Mutational analysis of a nanobody against a Dabb family protein

The target is a Dabb family protein from Saccharopolyspora, or possibly one domain of it: MKHRVHPQDGEVLMTLQHVVAFRFGNEPTDDQLAEMRAGIESLTTIGEARTIRFGPDLTGQRTRGYSHLLLMEFDDEQSLQRYQRDPVHQRFAAWIAAHDVTLLVFDYHLDDRTIIWPKD

The starting nanobody, numbered sequentially along its chain, is: QVQLVESGGGLVQAGDSLRLSCAASGRFLGDVIVAWFRQAPGKEREFVAAIFWSDGDTYYADSVRGRFTISKDNAKNTVNLRMNSLKSEDTAIYYCAAHDLGYGFYGLSPDDMQYWGQGTQVTVSS

Structure prediction before any mutation:
């Protein structure tokens, strides 16, 4: 497995992709969405994730009711585990429970075997 | 080895207040989240409120926010749920649950909780 990214060639470092989709039990208010975004921003203070990306679904088709996606990138499984055990993450998980949010979570490695580059 | 015992349930009228208590015994490895869940007949167990033991941070389901208050009493090793402005929709068996965060899990669904009390019935008549 390659551990480095050469940006010009599209190669990437081997990383763990943590993908989370959110489905609200009830239509969220604007205040609840702001609280969720603040909670996700607080996850940056944990210091384990290389990147955090979060946003709403654009098209609304075939979503199965999931409306928002969080993508996080970690060095490895140990980094993900430290993130999940962190007290800041624990508070975010409590917020999720308080707002009847269903999660779909998918974890996979990003490496040469999982990237399908477009060809001309 | 950890035991949770709820008390304070009963029959009340809509608009009344009621206070539930959860007494914990045993030892925890790390920080603890204590939560109340409730289950109405024919429904799934649902989250009501939670408190982190270490710093007292609290979280509430939207349906109870502003009406219910979760609190802790360090001296008695108890967690309390004060329920104001009760509605018939609040009728349920109320369960105290706890998770020892020293074991490293971080989800707060009913399936994530390690310890459960036996429940106490709250009935709100109109």
């Amino acid at each position: 497995m390659k551990h480095r990214v050469h940006p010009q060639d599209g190669e990437v470092l081997m990383t763990l992709q943590h993908v989370v989709a959110f489905r609200f039990g009830n239509e969220p208010t604007d205040d609840q969405l702001a609280e969720m975004r603040a909670g996700i921003e607080s996850l940056t203070t944990i210091g384990e994730a290389r990147t955090i990306r979060f946003g709403p679904d654009l098209t609304g088709q075939r979503t199965r009711g999931y409306s928002h996606l969080l993508l996080m990138e970690f060095d490895d499984e140990q980094s993900l585990q430290r993130y999940q055990r962190d007290p800041v993450h624990q508070r975010f998980a409590a917020w999720i429970a308080a707002h009847d949010v269903t999660l779909l979570v998918f974890d996979y490695h990003l490496d040469d075997r999982t990237i399908i580059w477009p060809k001309d | 080895q950890v035991q949770l015992v709820e008390s304070g349930g009963g029959l009340v009228q809509a608009g009344d207040s009621l206070r539930l208590s959860c007494a914990a015994s045993g030892r925890f490895l790390g920080d603890v989240i204590v939560a109340w869940f409730r289950q109405a007949p024919g429904k799934e167990r649902e989250f009501v409120a939670a408190i982190f033991w270490s710093d007292g941070d609290t979280y509430y389901a939207d349906s109870v926010r502003g009406r219910f208050t979760i609190s802790k009493d360090n001296a008695k090793n108890t967690v309390n749920l004060r329920m104001n402005s009760l509605k018939s929709e609040d009728t349920a068996i109320y369960y105290c649950a706890a998770h020892d965060l020293g074991y490293g899990f971080y989800g707060l669904s009913p399936d994530d909780m390690q310890y459960w009390g036996q429940g106490t019935q709250v009935t709100v008549s109109s």

All structures here, and whether each change helps or hinders binding, are computed predictions that no experiment has checked.

The first candidate carries D55N in CDR2, where the nanobody's Asp55 forms a salt bridge with the target's Arg91. The mutation is predicted to diminish binding, and the starting sequence remains the working design. No reliable pose emerges. Asparagine is similar in size to aspartate but neutral, so the lost charge probably matters.

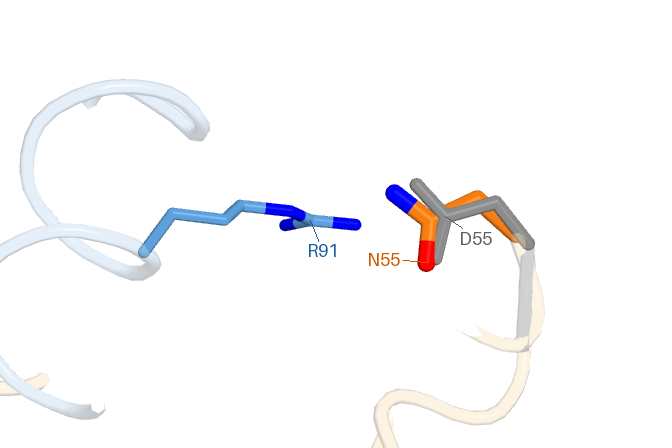
D55N overlaid on the earlier pose beside Arg91, with the old side chain gray, the new one orange and the target's residues blue. The close-ups each come from a single predicted structure, whose polar contacts are dashed; the discussion ignores those that don't recur across predictions.

L108Q alters a CDR3 leucine that rests against the target's Ala94 and Ala97. This candidate is inferior by the score and is set aside. Its placement is uncertain, but a polar amide is plausibly a poor partner for alanine methyl groups, which offer no hydrogen bonds.

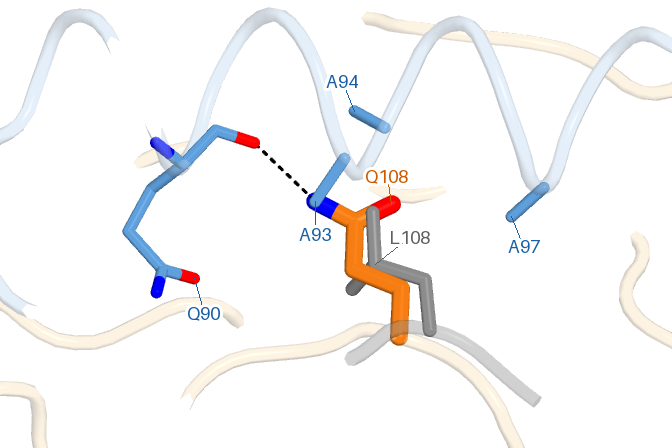
L108Q with the target's Gln90, Ala93, Ala94 and Ala97.

F52E replaces a CDR2 phenylalanine lying across Gln90, Arg91 and Ala94 of a target helix. It is predicted to be strongly deleterious. The complex cannot be modelled with confidence. Although glutamate might seem a good partner for Arg91, the site apparently needs a nonpolar ring more than another charge.

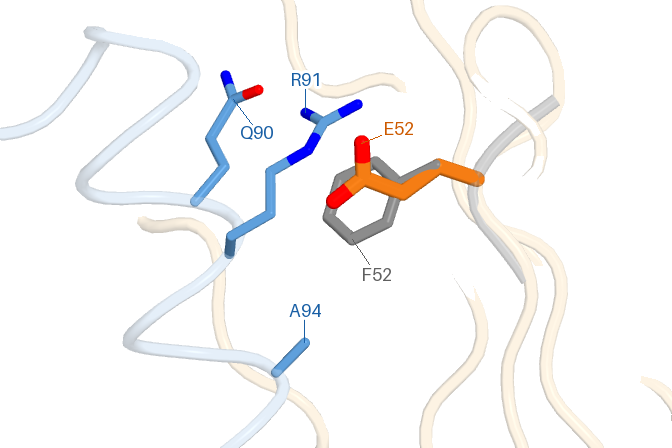
F52E overlaid on the earlier pose, with the target's Gln90, Arg91 and Ala94.

L101Q + Y106S changes two CDR3 residues: Leu101, which touches the target's Gln90, and Tyr106, which touches its Gln84. Together they are predicted to diminish binding and are not retained. There is no dependable pose. Both mutations give up hydrophobic surface, but their effects cannot be separated.

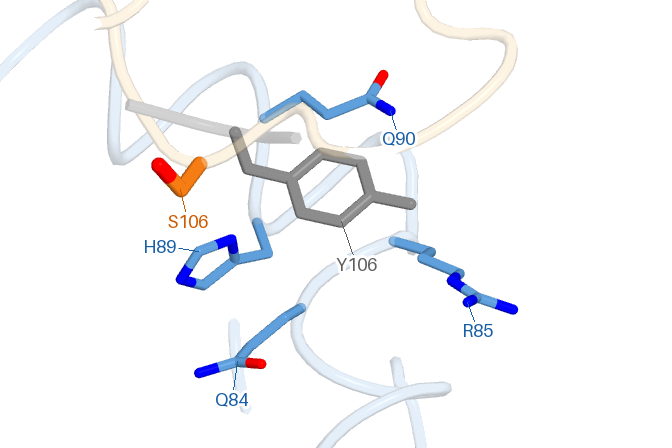
Y106S overlaid on the earlier pose, with the target's Gln84, Arg85, His89 and Gln90.

F52Y adds a hydroxyl to the ring that covers the target's Gln90, Arg91 and Ala94. By the score, the candidate is far inferior to the working design. The model finds no convincing arrangement. Aromatic character alone is evidently insufficient, perhaps because the site cannot accommodate a polar group at the ring's tip.

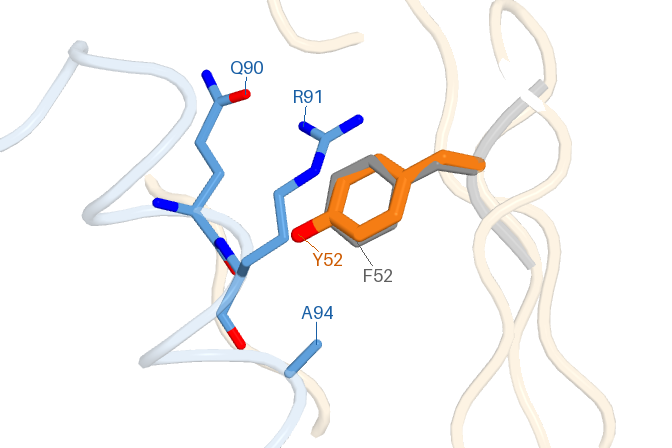
F52Y overlaid on the earlier pose, with the target's Gln90, Arg91 and Ala94.

Y106G removes the CDR3 side chain that leans on the target's Gln84. The prediction is that this is deleterious, so the working design stands. The pose is again unreliable. Glycine offers no side chain for packing and may also leave the loop too flexible.

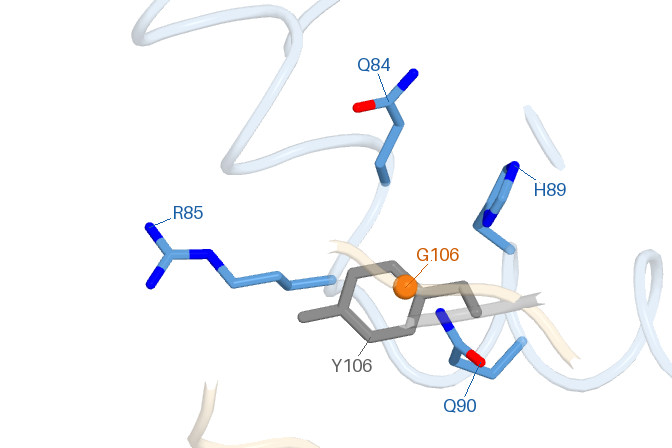
Y106G with the target's Gln84, Arg85, His89 and Gln90.

L101P substitutes proline for the CDR3 leucine in contact with the target's Gln90. It is predicted to boost binding greatly, and the candidate becomes the working design. Pro101 touches both Gln90 and Arg85. Elsewhere, the nanobody's Ile33 meets Gln90, its Gly102 backbone hydrogen bonds to Arg85, and its Asp62 forms a backbone-to-backbone hydrogen bond with the target's Ala98. Proline restricts backbone rotation, and such widespread gains suggest a loop shape that seats the whole nanobody better.

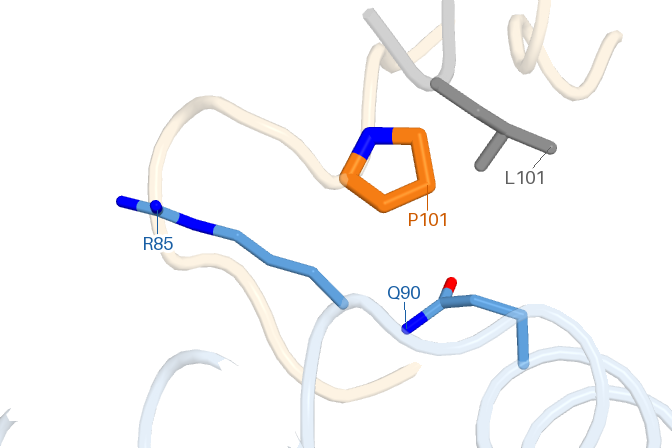
L101P with the target's Arg85 and Gln90.

Y106P puts proline in place of the tyrosine beside the target's Gln84. This candidate is superior by the score, and the mutation is carried forward. Pro106 keeps the Gln84 contact, while the nanobody's Asp62 gains a hydrogen bond to the target's His99. Since glycine fares poorly here, the benefit likely comes from proline's rigidity and compact packing surface rather than from removing the tyrosine.

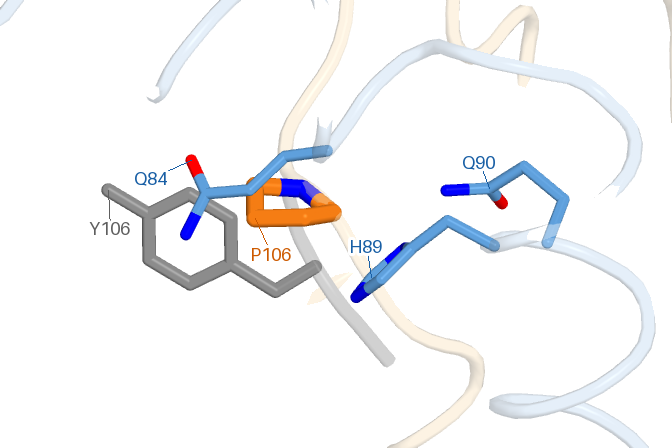
Y106P with the target's Gln84, His89 and Gln90.

D55E lengthens the CDR2 side chain that pairs with the target's Arg91. Binding is predicted to diminish sharply, and Asp55 stays. No trustworthy pose is obtained even though the charge is preserved. Read alongside D55N, this suggests that the salt bridge requires both a negative charge and the short reach of aspartate.

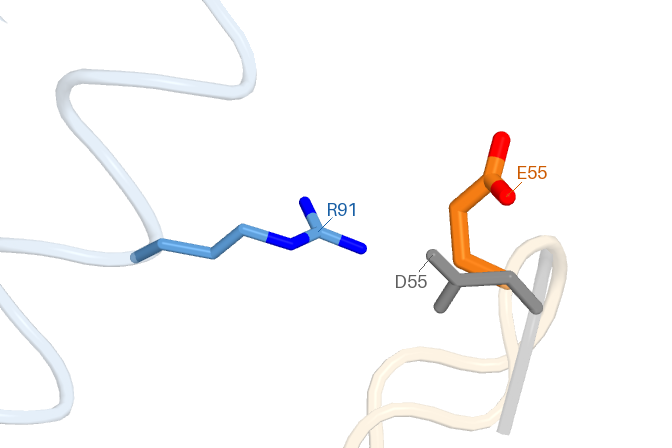
D55E overlaid on the earlier pose, with the target's Arg91.

Y59W + F105G combines mutations at Tyr59 in CDR2, which lies against the target's Arg91, Ala94 and Trp95, and Phe105 in CDR3, which has no persistent target contact. The pair is predicted to be beneficial, and both enter the working design. Trp59 touches the same residues as the tyrosine, and Gly105 makes no lasting contact either. The contacts thus leave the gain unexplained, and this candidate cannot assign it to either mutation.

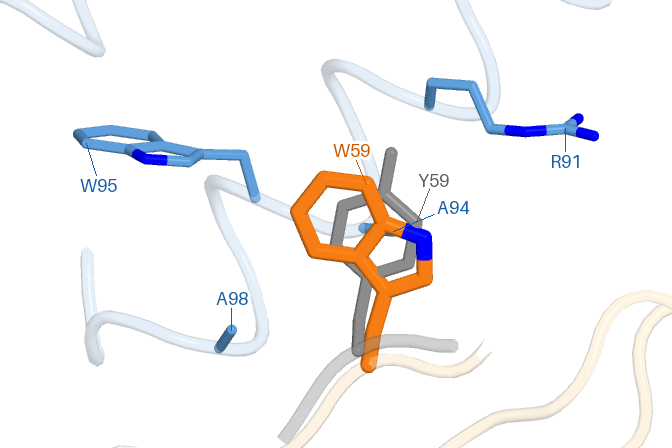
Y59W with the target's Arg91, Ala94, Trp95 and Ala98.

In G102A + L108V, the mutated CDR3 residues are Gly102, which now only grazes the target's Arg85, and Leu108, which now sits on its Ala93 and Ala94. The combination is predicted to be neutral and is not adopted. Ala102 and Val108 reproduce those contacts, although the nanobody's His99 loses a hydrogen bond to the target's Gln90. Unless the two effects cancel, a smaller hydrophobic residue seems adequate on the alanine patch.

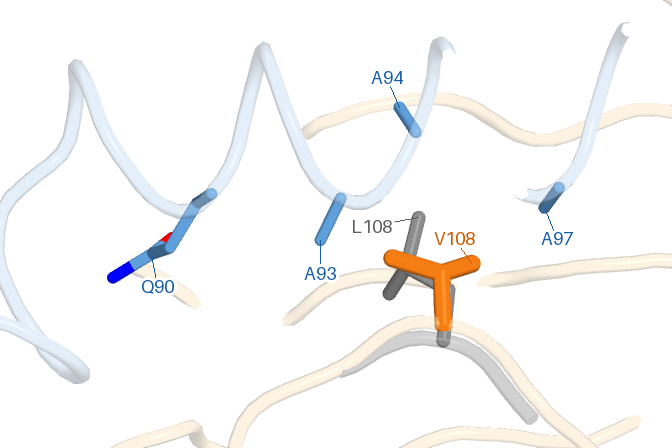
L108V with the target's Gln90, Ala93, Ala94 and Ala97.

D57S removes the other CDR2 carboxylate that forms a salt bridge with the target's Arg91. The score ranks this candidate as inferior, so Asp57 is retained. Ser57 hardly reaches Arg91, and the hydrogen bond from the nanobody's Asp62 to the target's His99 disappears. A short, neutral side chain presumably cannot replace the ion pair, even with Asp55 still present.

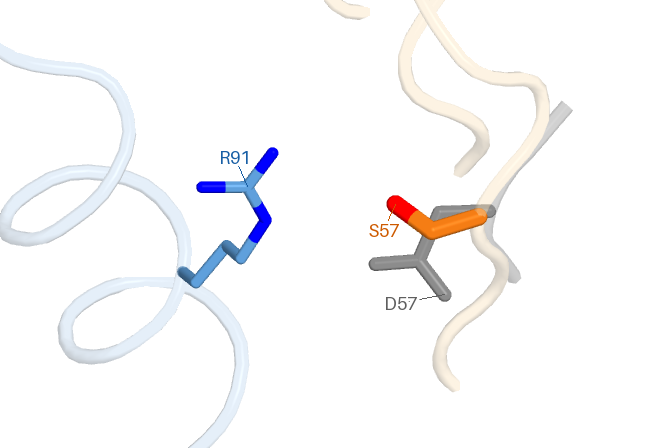
D57S with the target's Arg91.

W59Y restores tyrosine where the nanobody's Trp59 contacts the target's Arg91, Ala94 and Trp95. The reversion is predicted to be neutral, and the working design keeps tryptophan. Tyr59 covers the same residues, so either ring appears to serve. Because this candidate retains Gly105, the earlier paired gain probably owes more to F105G, perhaps through an effect on loop conformation.

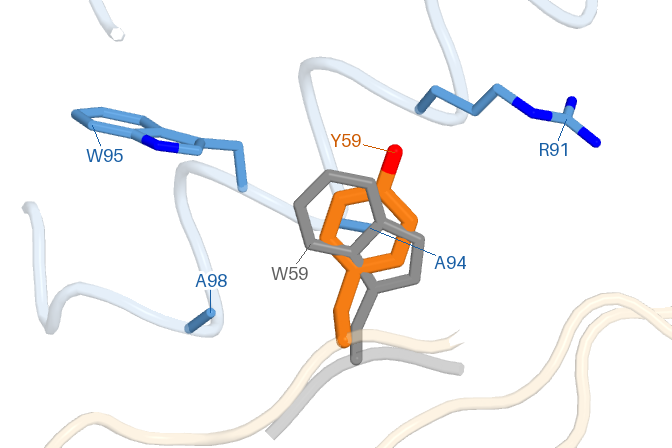
W59Y with the target's Arg91, Ala94, Trp95 and Ala98.

F52D introduces aspartate where the nanobody's phenylalanine spans the target's Gln90, Arg91 and Ala94. A large drop in binding is predicted, and the candidate is discarded. Its pose is unresolved. As with glutamate and tyrosine, the likely problem is a polar group in a place suited to a plain hydrocarbon ring.

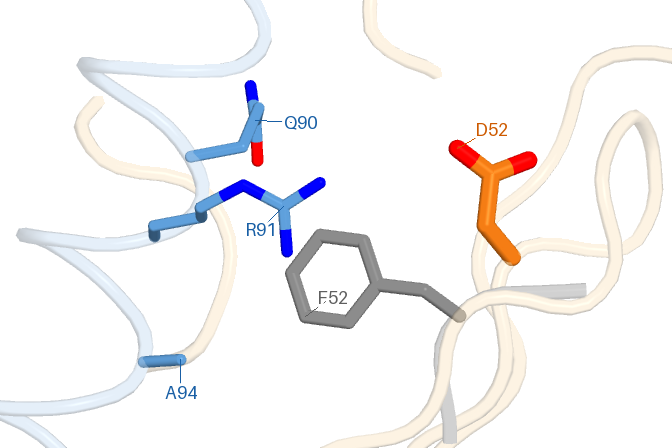
F52D overlaid on the earlier pose, with the target's Gln90, Arg91 and Ala94.

L108S shortens the CDR3 side chain covering the target's Ala93 and Ala94. This candidate is far inferior by the score, leaving the working design unchanged. Ser108 reaches only Ala93, the nanobody's His99 loses its hydrogen bond to the target's Gln90, and Pro106 no longer rests on Gln84. With glutamine also unfavorable and valine apparently tolerated, a hydrophobic residue here probably anchors the surrounding loop.

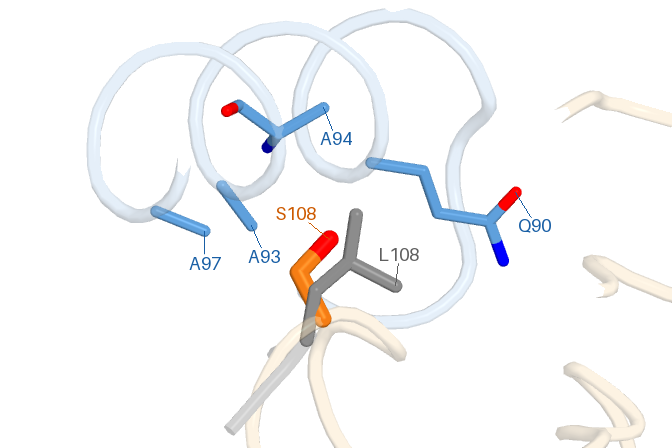
L108S with the target's Gln90, Ala93, Ala94 and Ala97.

F52E + P106L alters the nanobody's Phe52, which contacts the target's Gln90, Arg91 and Ala94, and its Pro106, which touches Gln84 and now hydrogen bonds to Gln90 through its backbone. The combination is predicted to be highly deleterious and is dropped. No credible pose results. F52E alone carries a large penalty in the starting design and could account for this one, so little can be inferred about Leu106.

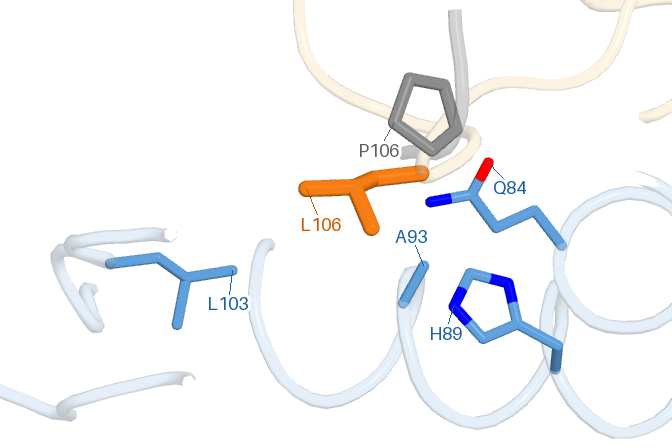
P106L with the target's Gln84, His89, Ala93 and Leu103.

W59F + H99S mutates the nanobody's Trp59, set against the target's Arg91, Ala94 and Trp95, and its CDR3 His99, hydrogen bonded to the target's Gln90. These mutations are predicted to diminish binding, and neither is kept. Phe59 preserves the ring's contacts, whereas Ser99 has no stable partner and Pro106 loses both its Gln84 contact and its backbone hydrogen bond to Gln90. This pattern points toward H99S unsettling CDR3, although neither mutation is tested alone.

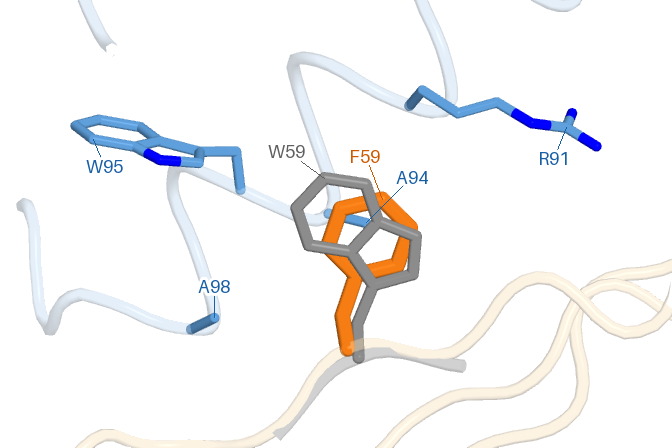
W59F with the target's Arg91, Ala94, Trp95 and Ala98.

The best design overall carries Y59W + L101P + F105G + Y106P. It is far superior to the start by the score, and its interface is modelled with confidence.

Its sequence is: QVQLVESGGGLVQAGDSLRLSCAASGRFLGDVIVAWFRQAPGKEREFVAAIFWSDGDTWYADSVRGRFTISKDNAKNTVNLRMNSLKSEDTAIYYCAAHDPGYGGPGLSPDDMQYWGQGTQVTVSS

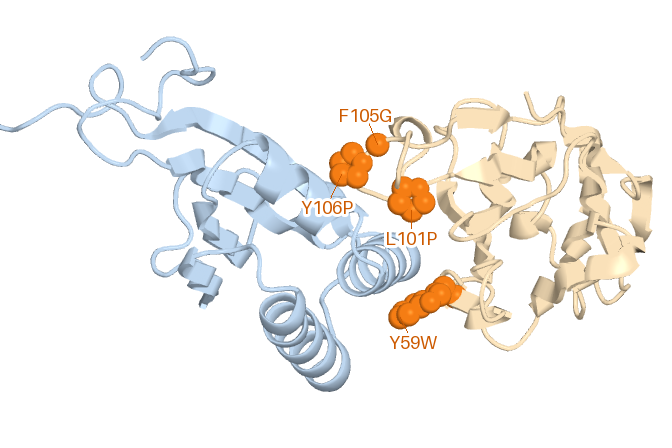
The final complex, with the target pale blue, the nanobody pale orange and the side chains that differ from the start as orange spheres.

Taken together, the predictions favor a binder that covers the target's helical surface from Gln84 to His99. In CDR2, they favor aspartates at 55 and 57 to pair with the target's Arg91, phenylalanine at 52, and tryptophan or tyrosine at 59 against Arg91, Ala94 and Trp95. In CDR3, they favor prolines at 101 and 106 beside the target's Gln84, Arg85 and Gln90, and leucine or possibly valine at 108 over Ala93 and Ala94. Glycine at 105 and histidine at 99 also appear useful, on less direct evidence. The nanobody's Ile33 on Gln90, Phe47 on Ala97 and Ala98, and Asp62 bonded to the target's Gln32, Ala98 and His99 complete the modelled interface, though none is varied here. The predictions argue against polar or charged groups at 52, polar side chains at 108, glycine at 106, neutralizing either CDR2 aspartate, and lengthening Asp55.